Side-chain chemistry of a minibinder against a bacterial aspartyl protease

An exposed patch of beta strands poses a mixed chemical problem. Its hydrophobic side chains offer surface to bury, but the polar groups around them need new partners if they are to give up water. The site on this aspartyl protease from Gammaproteobacteria was of that kind, with isoleucine, proline, methionine and tryptophan lying among charged and hydrogen-bonding residues. The binder was a helical protein of 76 residues. All structures and outcomes described here were computed, and none was measured.

Target sequence: MIKGYFNLRGELFFDIELKATDSSIVIVNALLDTGFTDWLAMNIQDIDSLGWSCIKTQEKQTAGGIIEFNHYAGTVFFDNQEMTIPVIGGGEFTHVLMGLQWLNNRRLVVDRKMDLLTLT

Starting binder sequence: HKPSKKELAVEFLAVYLFFYDDMADDPEAQAEVEEIFTDALQFVSANDDPDFIKAKLAEYEKQFEEKLAAYKKRKQ

The two are predicted to dock like this:
């Protein structure tokens, strides 16, 4: 059972360990975003600091021009498992975001009455 | 040079993203390849032998190919 916590605004947080390419471990407070349909998203400067390799660049056309976003191979440690997962990097991220893929084959319990947030 | 467990995991992630993106117009097809990828992540996490991991990842890649073939047939 993995315990999370709510911030003052009631947002859902879990701590995850990020493994840099030099094998150092960084603990981050990750915001669970159920509107995010991928694994992990974070600021590109933080990804660069971890030394994670870019796998793919994708472009999107917008009214303001072409934007690029990149997928990185990230190494995370969660629930006593080390996994290599896709990580989306961008300049706008102020949090490390955990997406819906973290819920696969798990039960999420969000209980504001009992102040309980768990993944099992 | 034989790839390490980590190198195999990174290579497999790149393979997964290739198949996932090929099915961008069909969320149900994408969910199927994503489920295969999630199973493979659990297998890799639970094993340490790179030769064994490589062989099993090749089996998962065949499953990706099968899903892509089924997807292309539906588009005809």
């Amino acid at each position: 059972m993995i315990k999370g916590y709510f911030n003052l605004r009631g947002e859902l947080f879990f701590d995850i360990e990020l493994k840099a390419t030099d094998s150092s471990i960084v603990i981050v407070n990750a915001l669970l975003d159920t509107g995010f349909t991928d694994w992990l998203a974070m600021n590109i400067q933080d990804i660069d600091s971890l030394g994670w390799s870019c796998i793919k660049t994708q472009e999107k056309q917008t009214a303001g021009g072409i934007i690029e976003f990149n997928h990185y191979a990230g190494t995370v440690f969660f629930d006593n498992q080390e996994m290599t997962i896709p990580v989306i990097g961008g300049g706008e991220f102020t949090h490390v975001l955990m997406g819906l893929q973290w819920l696969n084959n798990r039960r999420l319990v969000v209980d504001r009455k009992m102040d309980l947030l768990t993944l099992t | 040079h034989k790839p390490s467990k980590k190198e195999l995991a990174v290579e497999f992630l790149a393979v997964y993203l290739f198949f996932y993106d090929d099915m961008a117009d069909d969320p149900e097809a994408q969910a199927e390849v994503e489920e295969i990828f999630t199973d493979a992540l659990q297998f890799v996490s639970a094993n340490d032998d790179p030769d064994f991991i490589k062989a099993k990842l090749a089996e998962y890649e065949k499953q990706f190919e099968e899903k892509l073939a089924a997807y292309k047939k539906r588009k005809q």

In the starting model, the binder's first helix set Ala9 against target Thr84, Val10 against target Ala73, Leu13 against target Ile55, Thr84, Ile85 and Pro86, and Leu17 against target His71. Flanking this row, Lys6 hydrogen-bonded to target Thr75 and Asp21 formed a salt bridge with target Lys56. From the second helix, Phe37 and Leu41 covered target Trp39, while Glu34, Thr38 and Gln42 hydrogen-bonded to target Gln101, Asn104 and Gln81, respectively. Each variant was made from and compared with the best design so far, called the reference, which at first was the starting binder.

The first variant combined Leu17Asp with Leu41Ala and was far inferior by the score. The leucines had rested on target His71 and Trp39, and without them no reliable complex was predicted. A charge on one helix and a shortened side chain on the other probably removed useful nonpolar surface.

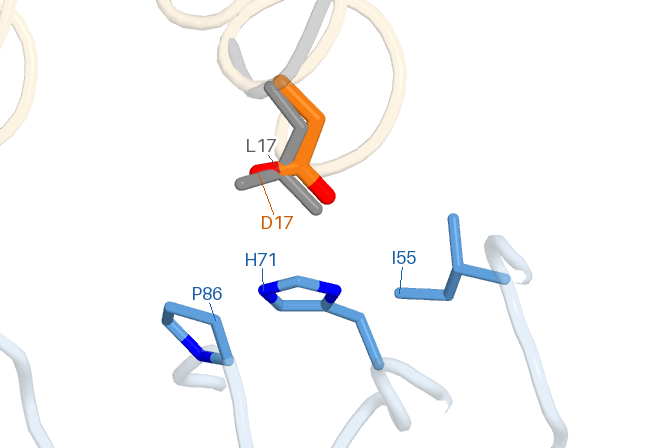
Leu17Asp overlaid on the reference pose near target Ile55, His71 and Pro86, with the old side chain gray, the new one orange and target residues blue. These views use one predicted model apiece and draw its polar contacts as dashes; the text follows the consensus of the predictions, so the two can differ.

Lys6Arg with Leu41Val came out about level with the reference and was not kept. Arginine preserved the hydrogen bond to target Thr75, as another long, positive donor might. Val41 touched target Met83 where leucine had touched Trp39, and binder Thr38 lost its bond to target Asn104, with no evident net cost.

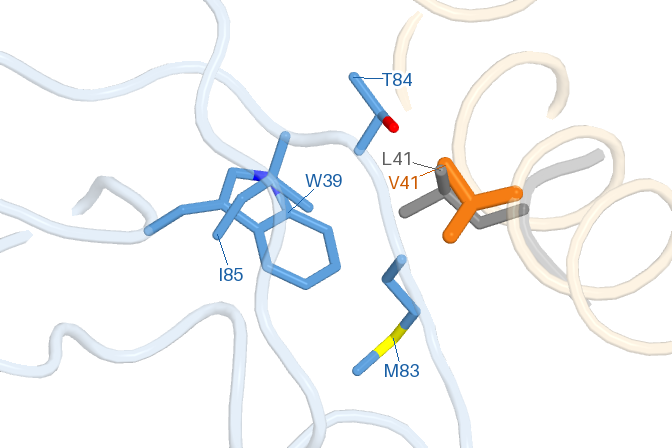
Leu41Val beside target Trp39, Met83, Thr84 and Ile85.

Val10Trp with Thr38Leu was far inferior, and its placement on the target was uncertain. Tryptophan may have been too large for the space valine occupied against target Ala73, and leucine had no hydroxyl to bond with target Asn104. Either edit could have been responsible.

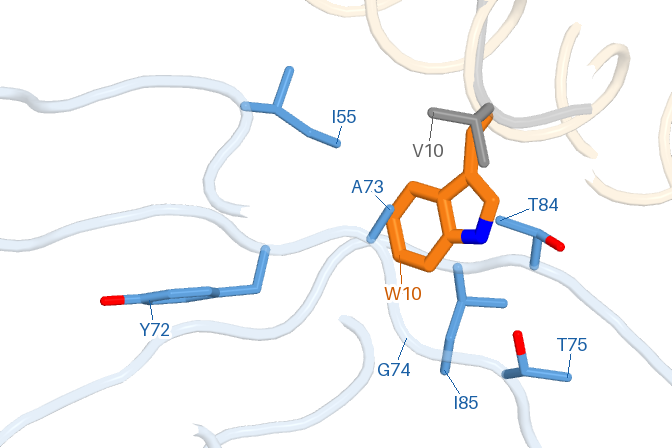
Val10Trp overlaid on the reference pose among target Ile55, Ala73, Thr75 and Thr84.

Pairing Leu17Gly with Asp21Tyr also gave a far inferior score. No dependable pose emerged, but the likely costs were easy to identify. Glycine had no side chain to lay on target His71 and tends to loosen helices, while neutral tyrosine could not replace the salt bridge to target Lys56.

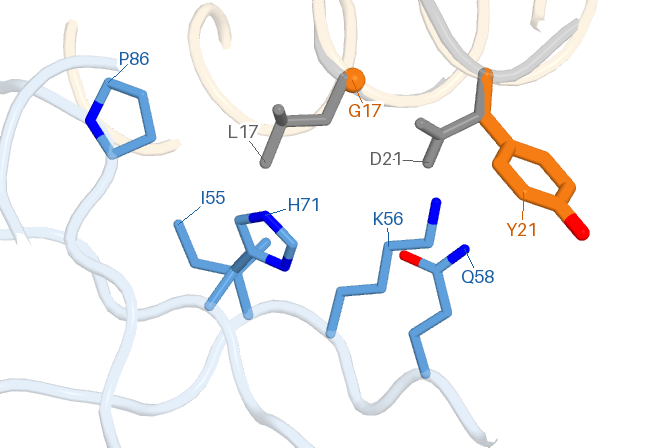
Leu17Gly and Asp21Tyr on the reference pose, with target Lys56, Gln58 and His71.

Glu34Asp with Ser45Ile proved far inferior. Glutamate had both packed against and hydrogen-bonded to target Gln101, whereas serine had only grazed target Gln81 and Glu82. The variant could not be placed with confidence, and the old contacts did not explain so large a loss.

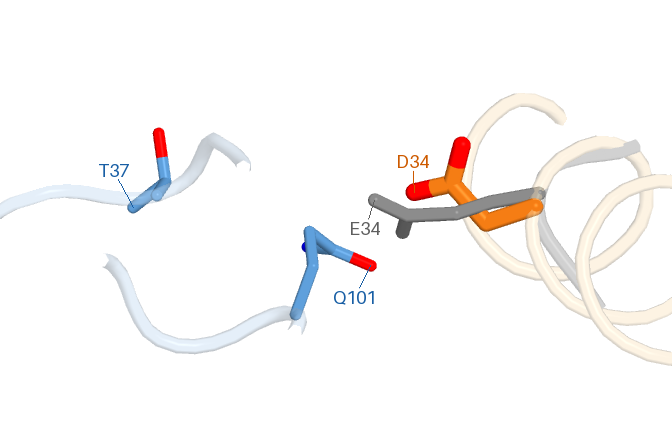
Glu34Asp on the reference pose, near target Thr37 and Gln101.

The variant carrying Leu13Phe and Leu17Ala was far inferior by the score and yielded no trustworthy complex. A rigid ring at binder position 13 may have crowded target Ile55 and the strand from Thr84 to Pro86, while alanine probably fell short of target His71.

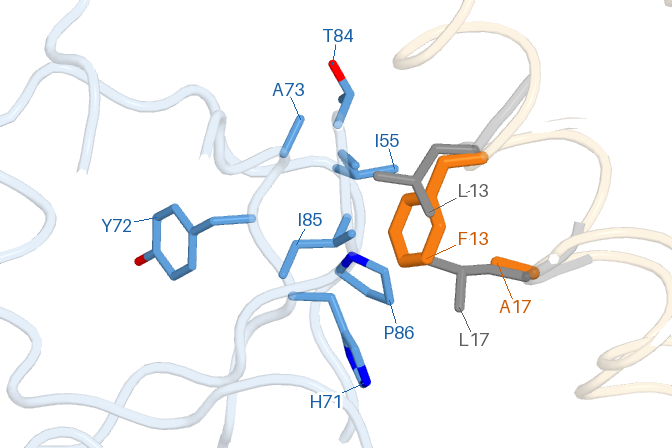
Leu13Phe and Leu17Ala on the reference pose, facing target Ile55, His71, Thr84 and Pro86.

Leu13Val with Leu41Tyr was roughly equivalent to the reference, which stayed in place. Val13 retained leucine's partners and added target Ala73, and Tyr41 reached target Met83 as well as Trp39. Binder Ala14 and Tyr16 also gained contact with target Ile55 and Pro86, respectively. Broader contact alone thus did not ensure a better prediction.

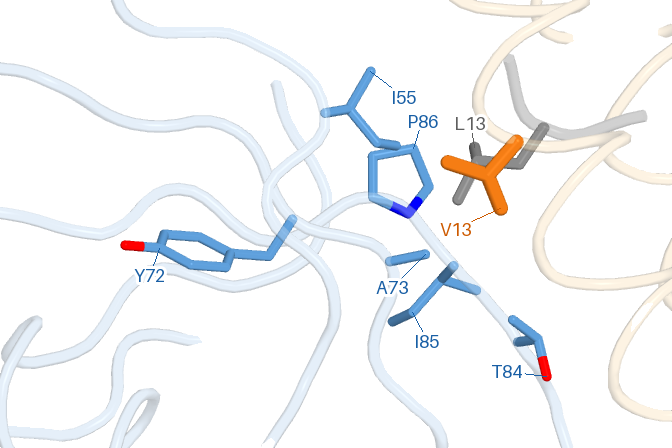
Leu13Val among target Ile55, Ala73, Thr84, Ile85 and Pro86.

Val10Ala with Leu13Lys was far inferior, leaving the binder without a well-defined position. Lysine brought a charge to the largely nonpolar patch around target Ile55 and Pro86, where shedding water would be costly. Alanine may also have weakened the packing on target Ala73.

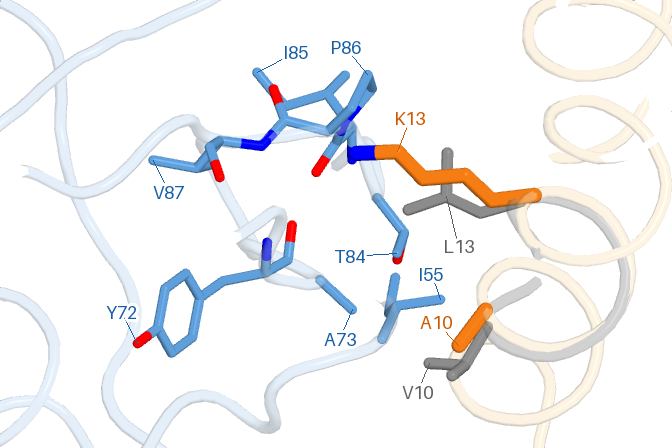
Val10Ala and Leu13Lys on the reference pose, with target Ile55, Ala73, Ile85 and Pro86.

Val10Arg with Ser45Thr was inferior by the score, and its new contacts were uncertain. Replacing a compact hydrophobe at target Ala73 with a long cation was the more drastic change, but its effect could not be separated from that of the threonine near target Gln81.

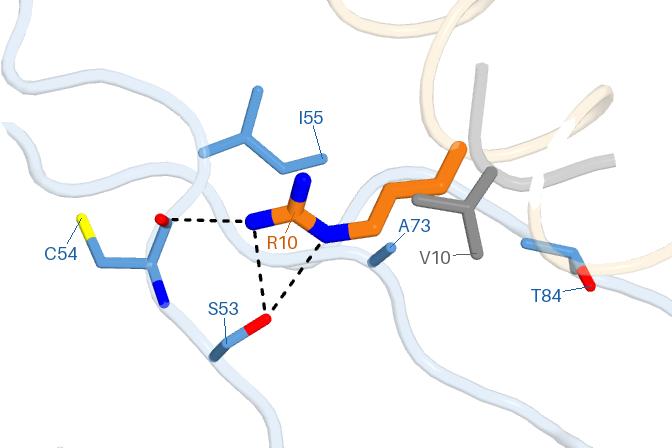
Val10Arg near target Ser53, Ile55, Ala73 and Thr84.

Leu17Trp alone was inferior to the reference. Leucine had leaned on target His71, and no convincing arrangement was predicted with tryptophan. The larger ring apparently was not accommodated in this particular binder sequence.

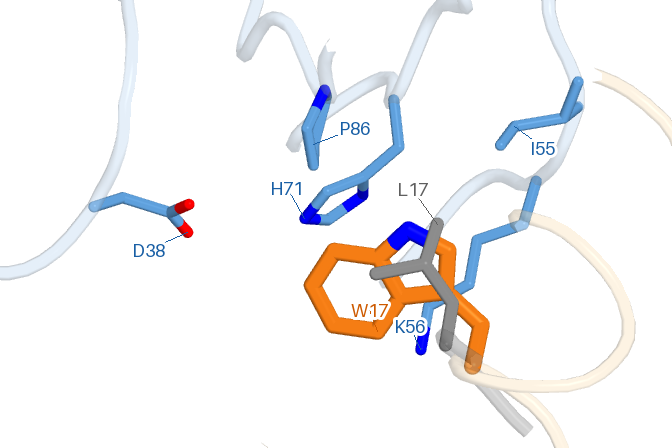
Leu17Trp with target Asp38, Ile55, Lys56, His71 and Pro86.

Leu17Glu with Glu34His was far inferior and produced no reliable pose. An acid again replaced the hydrophobe beside target His71, probably at a cost in desolvation. Histidine may also have failed to reproduce glutamate's hydrogen bond to target Gln101.

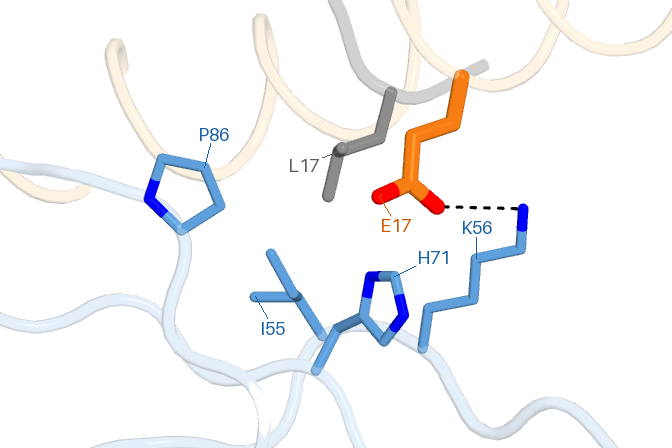
Leu17Glu beside target Ile55, Lys56, His71 and Pro86.

Leu13Val alone was far superior by the score and became the reference. Valine gave up target Ile55, kept Thr84, Ile85 and Pro86, and gained Ala73. Binder Ala14 and Leu17 now covered target Ile55, and binder Tyr16 met target Pro86. The shorter side chain plausibly let the helix settle closer, bringing its neighbours into play. Since the same edit had given no net gain alongside Leu41Tyr, that tyrosine appeared to have cancelled the benefit.

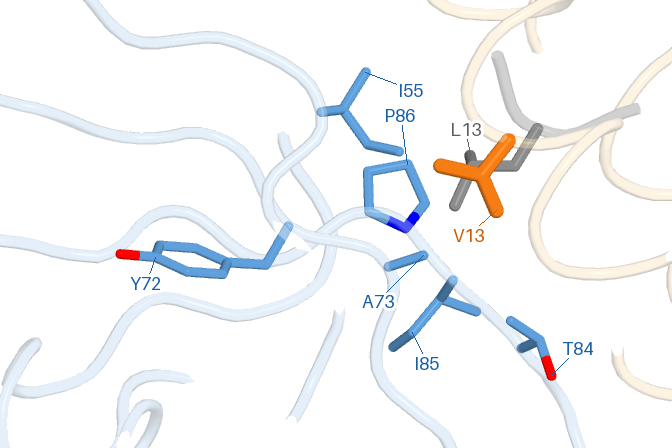
Leu13Val facing target Ile55, Tyr72, Ala73 and the strand from Thr84 to Pro86.

Ala9Pro with Leu41Tyr was far inferior to this new reference, and the complex was poorly defined. Alanine had touched target Thr84 from within a helix, where proline disrupts backbone hydrogen bonding. Leu41 by now fitted against target Trp39, Met83 and Ile85, a setting that tyrosine probably suited less well.

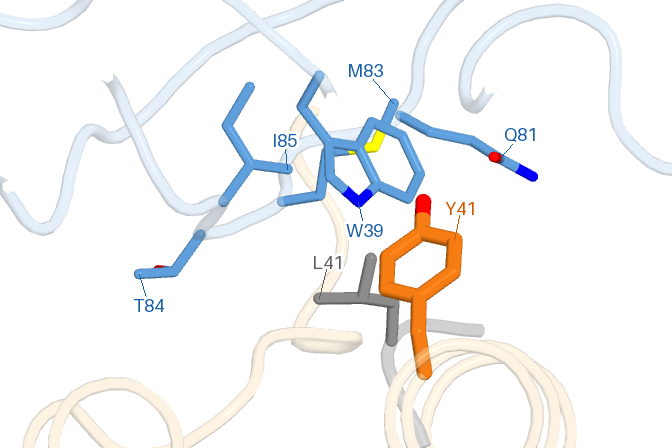
Leu41Tyr among target Trp39, Gln81, Met83 and Ile85.

Ala14Met with Thr38Leu was far inferior by the score. Met14 still touched target Ile55, as binder Val13 now did too. Leu38 lay against target Trp39 and Asn104 but lacked threonine's hydrogen bond to the latter. The lost bond, or extra bulk where the first helix ran close to the target, may have outweighed the added packing.

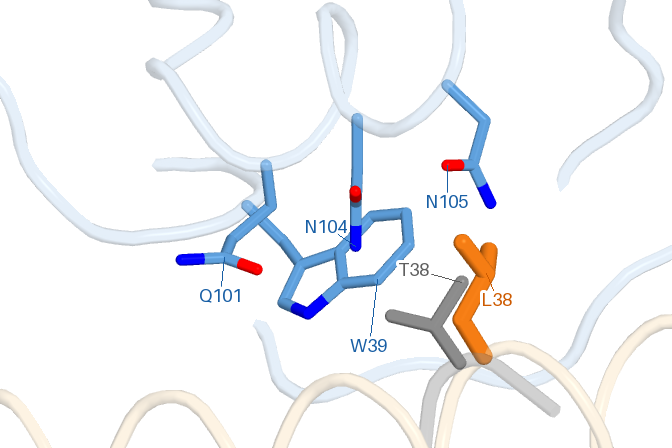
Thr38Leu near target Trp39, Gln101, Asn104 and Asn105.

Val13Asn with Leu17Val was far inferior, with no secure placement of the binder. Asparagine offered a polar amide to the patch around target Ala73, Ile85 and Pro86, suggesting that small size alone was not enough there. Valine at binder position 17 may have lacked leucine's reach to target Ile55 and Pro86.

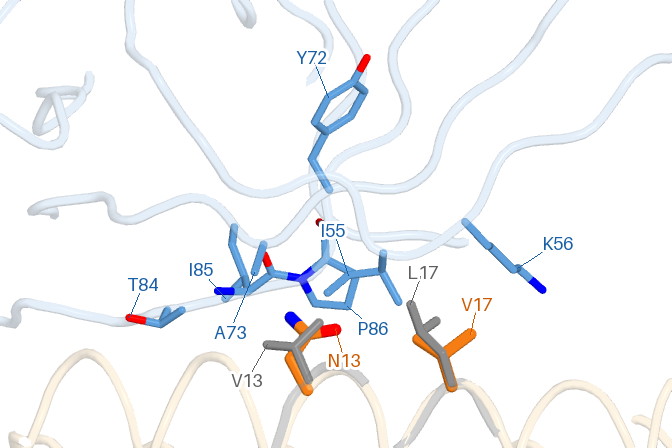
Val13Asn and Leu17Val on the reference pose, with target Ile55, Ala73, Ile85 and Pro86.

Leu17Trp with Glu34Asp was superior by the score, and both edits were carried forward. Tryptophan kept leucine's contacts with target Ile55 and Pro86, added His71 and Ile88, and hydrogen-bonded to the backbone of target Tyr72. An indole suits such a mixed surface because it combines a broad nonpolar face with an NH donor. Asp34 maintained the packing and hydrogen bond with target Gln101, although it sat near the like charge of target Asp38. Elsewhere, binder Tyr16 and Asp21 gained hydrogen bonds to target Asp38 and His71, respectively, and binder Thr38 packed against target Asn104.

Both edits had appeared earlier in inferior variants, when the binder still held Leu13. Valine at that position, one helical turn away, may have made room for the indole, though a contribution from Asp34 could not be excluded.

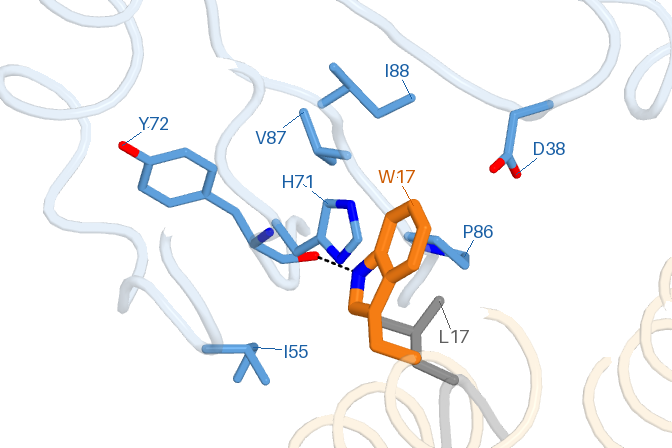
Leu17Trp among target Ile55, His71, Tyr72, Pro86 and Ile88.

The single edit Trp17Glu was far inferior, and no credible pose remained. Glutamate could neither cover the surface around target Pro86 and Ile88 as the ring had nor donate a hydrogen bond to the backbone of target Tyr72. This isolated the penalty that the earlier acids at binder position 17 had suggested.

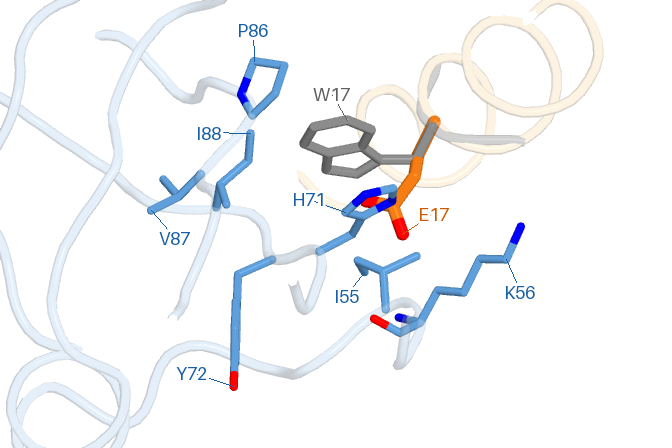
Trp17Glu with target Ile55, His71, Tyr72, Pro86 and Ile88.

Ser45Ile with Phe52Val was superior and became the reference. Serine had contacted target Gln81, and isoleucine extended that contact to Met83, plausibly enlarging the hydrophobic patch beside binder Leu41. Position 52, on the binder's third helix, made no lasting contact with the target before or after, but an indirect effect remained possible. Ser45Ile had earlier been part of a far inferior variant, so its value may also have depended on the surrounding sequence.

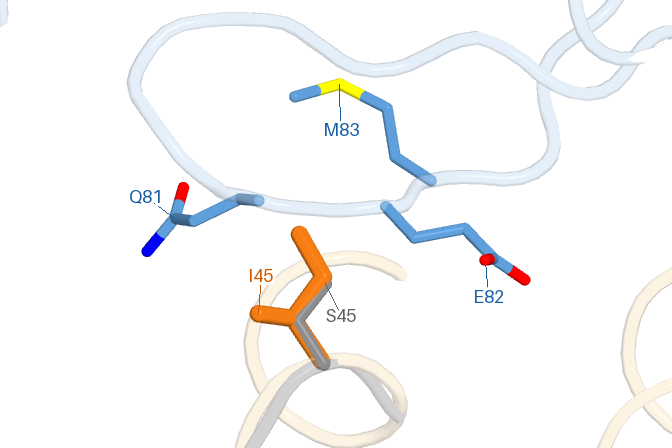
Ser45Ile beside target Gln81, Glu82 and Met83.

Tyr16His with Asp21Asn was far inferior by the score and could not be positioned reliably. Tyrosine had rested on target Pro86, and aspartate had paired with target Lys56 while hydrogen-bonding to Gln58 and His71. A smaller, more polar ring and the loss of the negative charge could each have contributed.

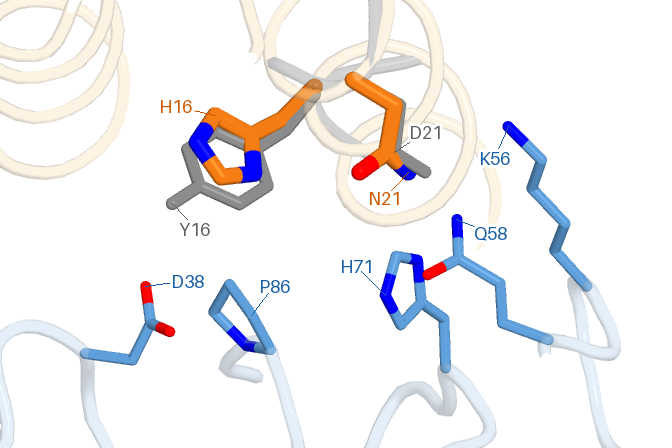
Tyr16His and Asp21Asn on the reference pose, near target Asp38, Lys56, Gln58, His71 and Pro86.

The best design overall carried Leu13Val, Leu17Trp, Glu34Asp, Ser45Ile and Phe52Val. It was far superior to the starting binder by the score, and its interface was predicted with confidence.

Final binder sequence: HKPSKKELAVEFVAVYWFFYDDMADDPEAQAEVDEIFTDALQFVIANDDPDVIKAKLAEYEKQFEEKLAAYKKRKQ

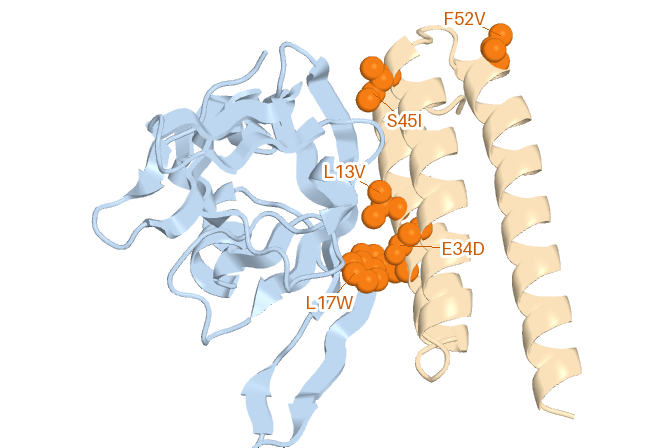
The whole final complex, with the target pale blue, the binder pale orange and side chains that differ from the start as orange spheres.

The predictions favored a closely fitted hydrophobic centre on the binder's first helix. This meant a compact valine at position 13 against target Ala73 and Thr84 to Pro86, with alanines retained at 9 and 14 and Tyr16 on target Pro86. In the company of Val13 and Asp34, position 17 did best as tryptophan, packing broadly while bonding to the target backbone. On the second helix, Phe37, Leu41 and Ile45 supplied nonpolar cover for target Trp39, Met83, Ile85 and Pro86.

Around that centre, the favored design kept polar partners: Lys6 for target Thr75, Tyr20 for target Asp38, Asp21 for target Lys56, Gln58 and His71, an acid at 34 for target Gln101, and Thr38 for target Asn104. The clearest thing to avoid was an acid at binder position 17. On the weaker evidence of paired edits, the predictions also disfavored small residues at 17, bulky or polar residues at 13, large ones at 10 and 14, tyrosine at 41, proline within the first helix, and loss of the charge at 21 or the hydroxyl at 38.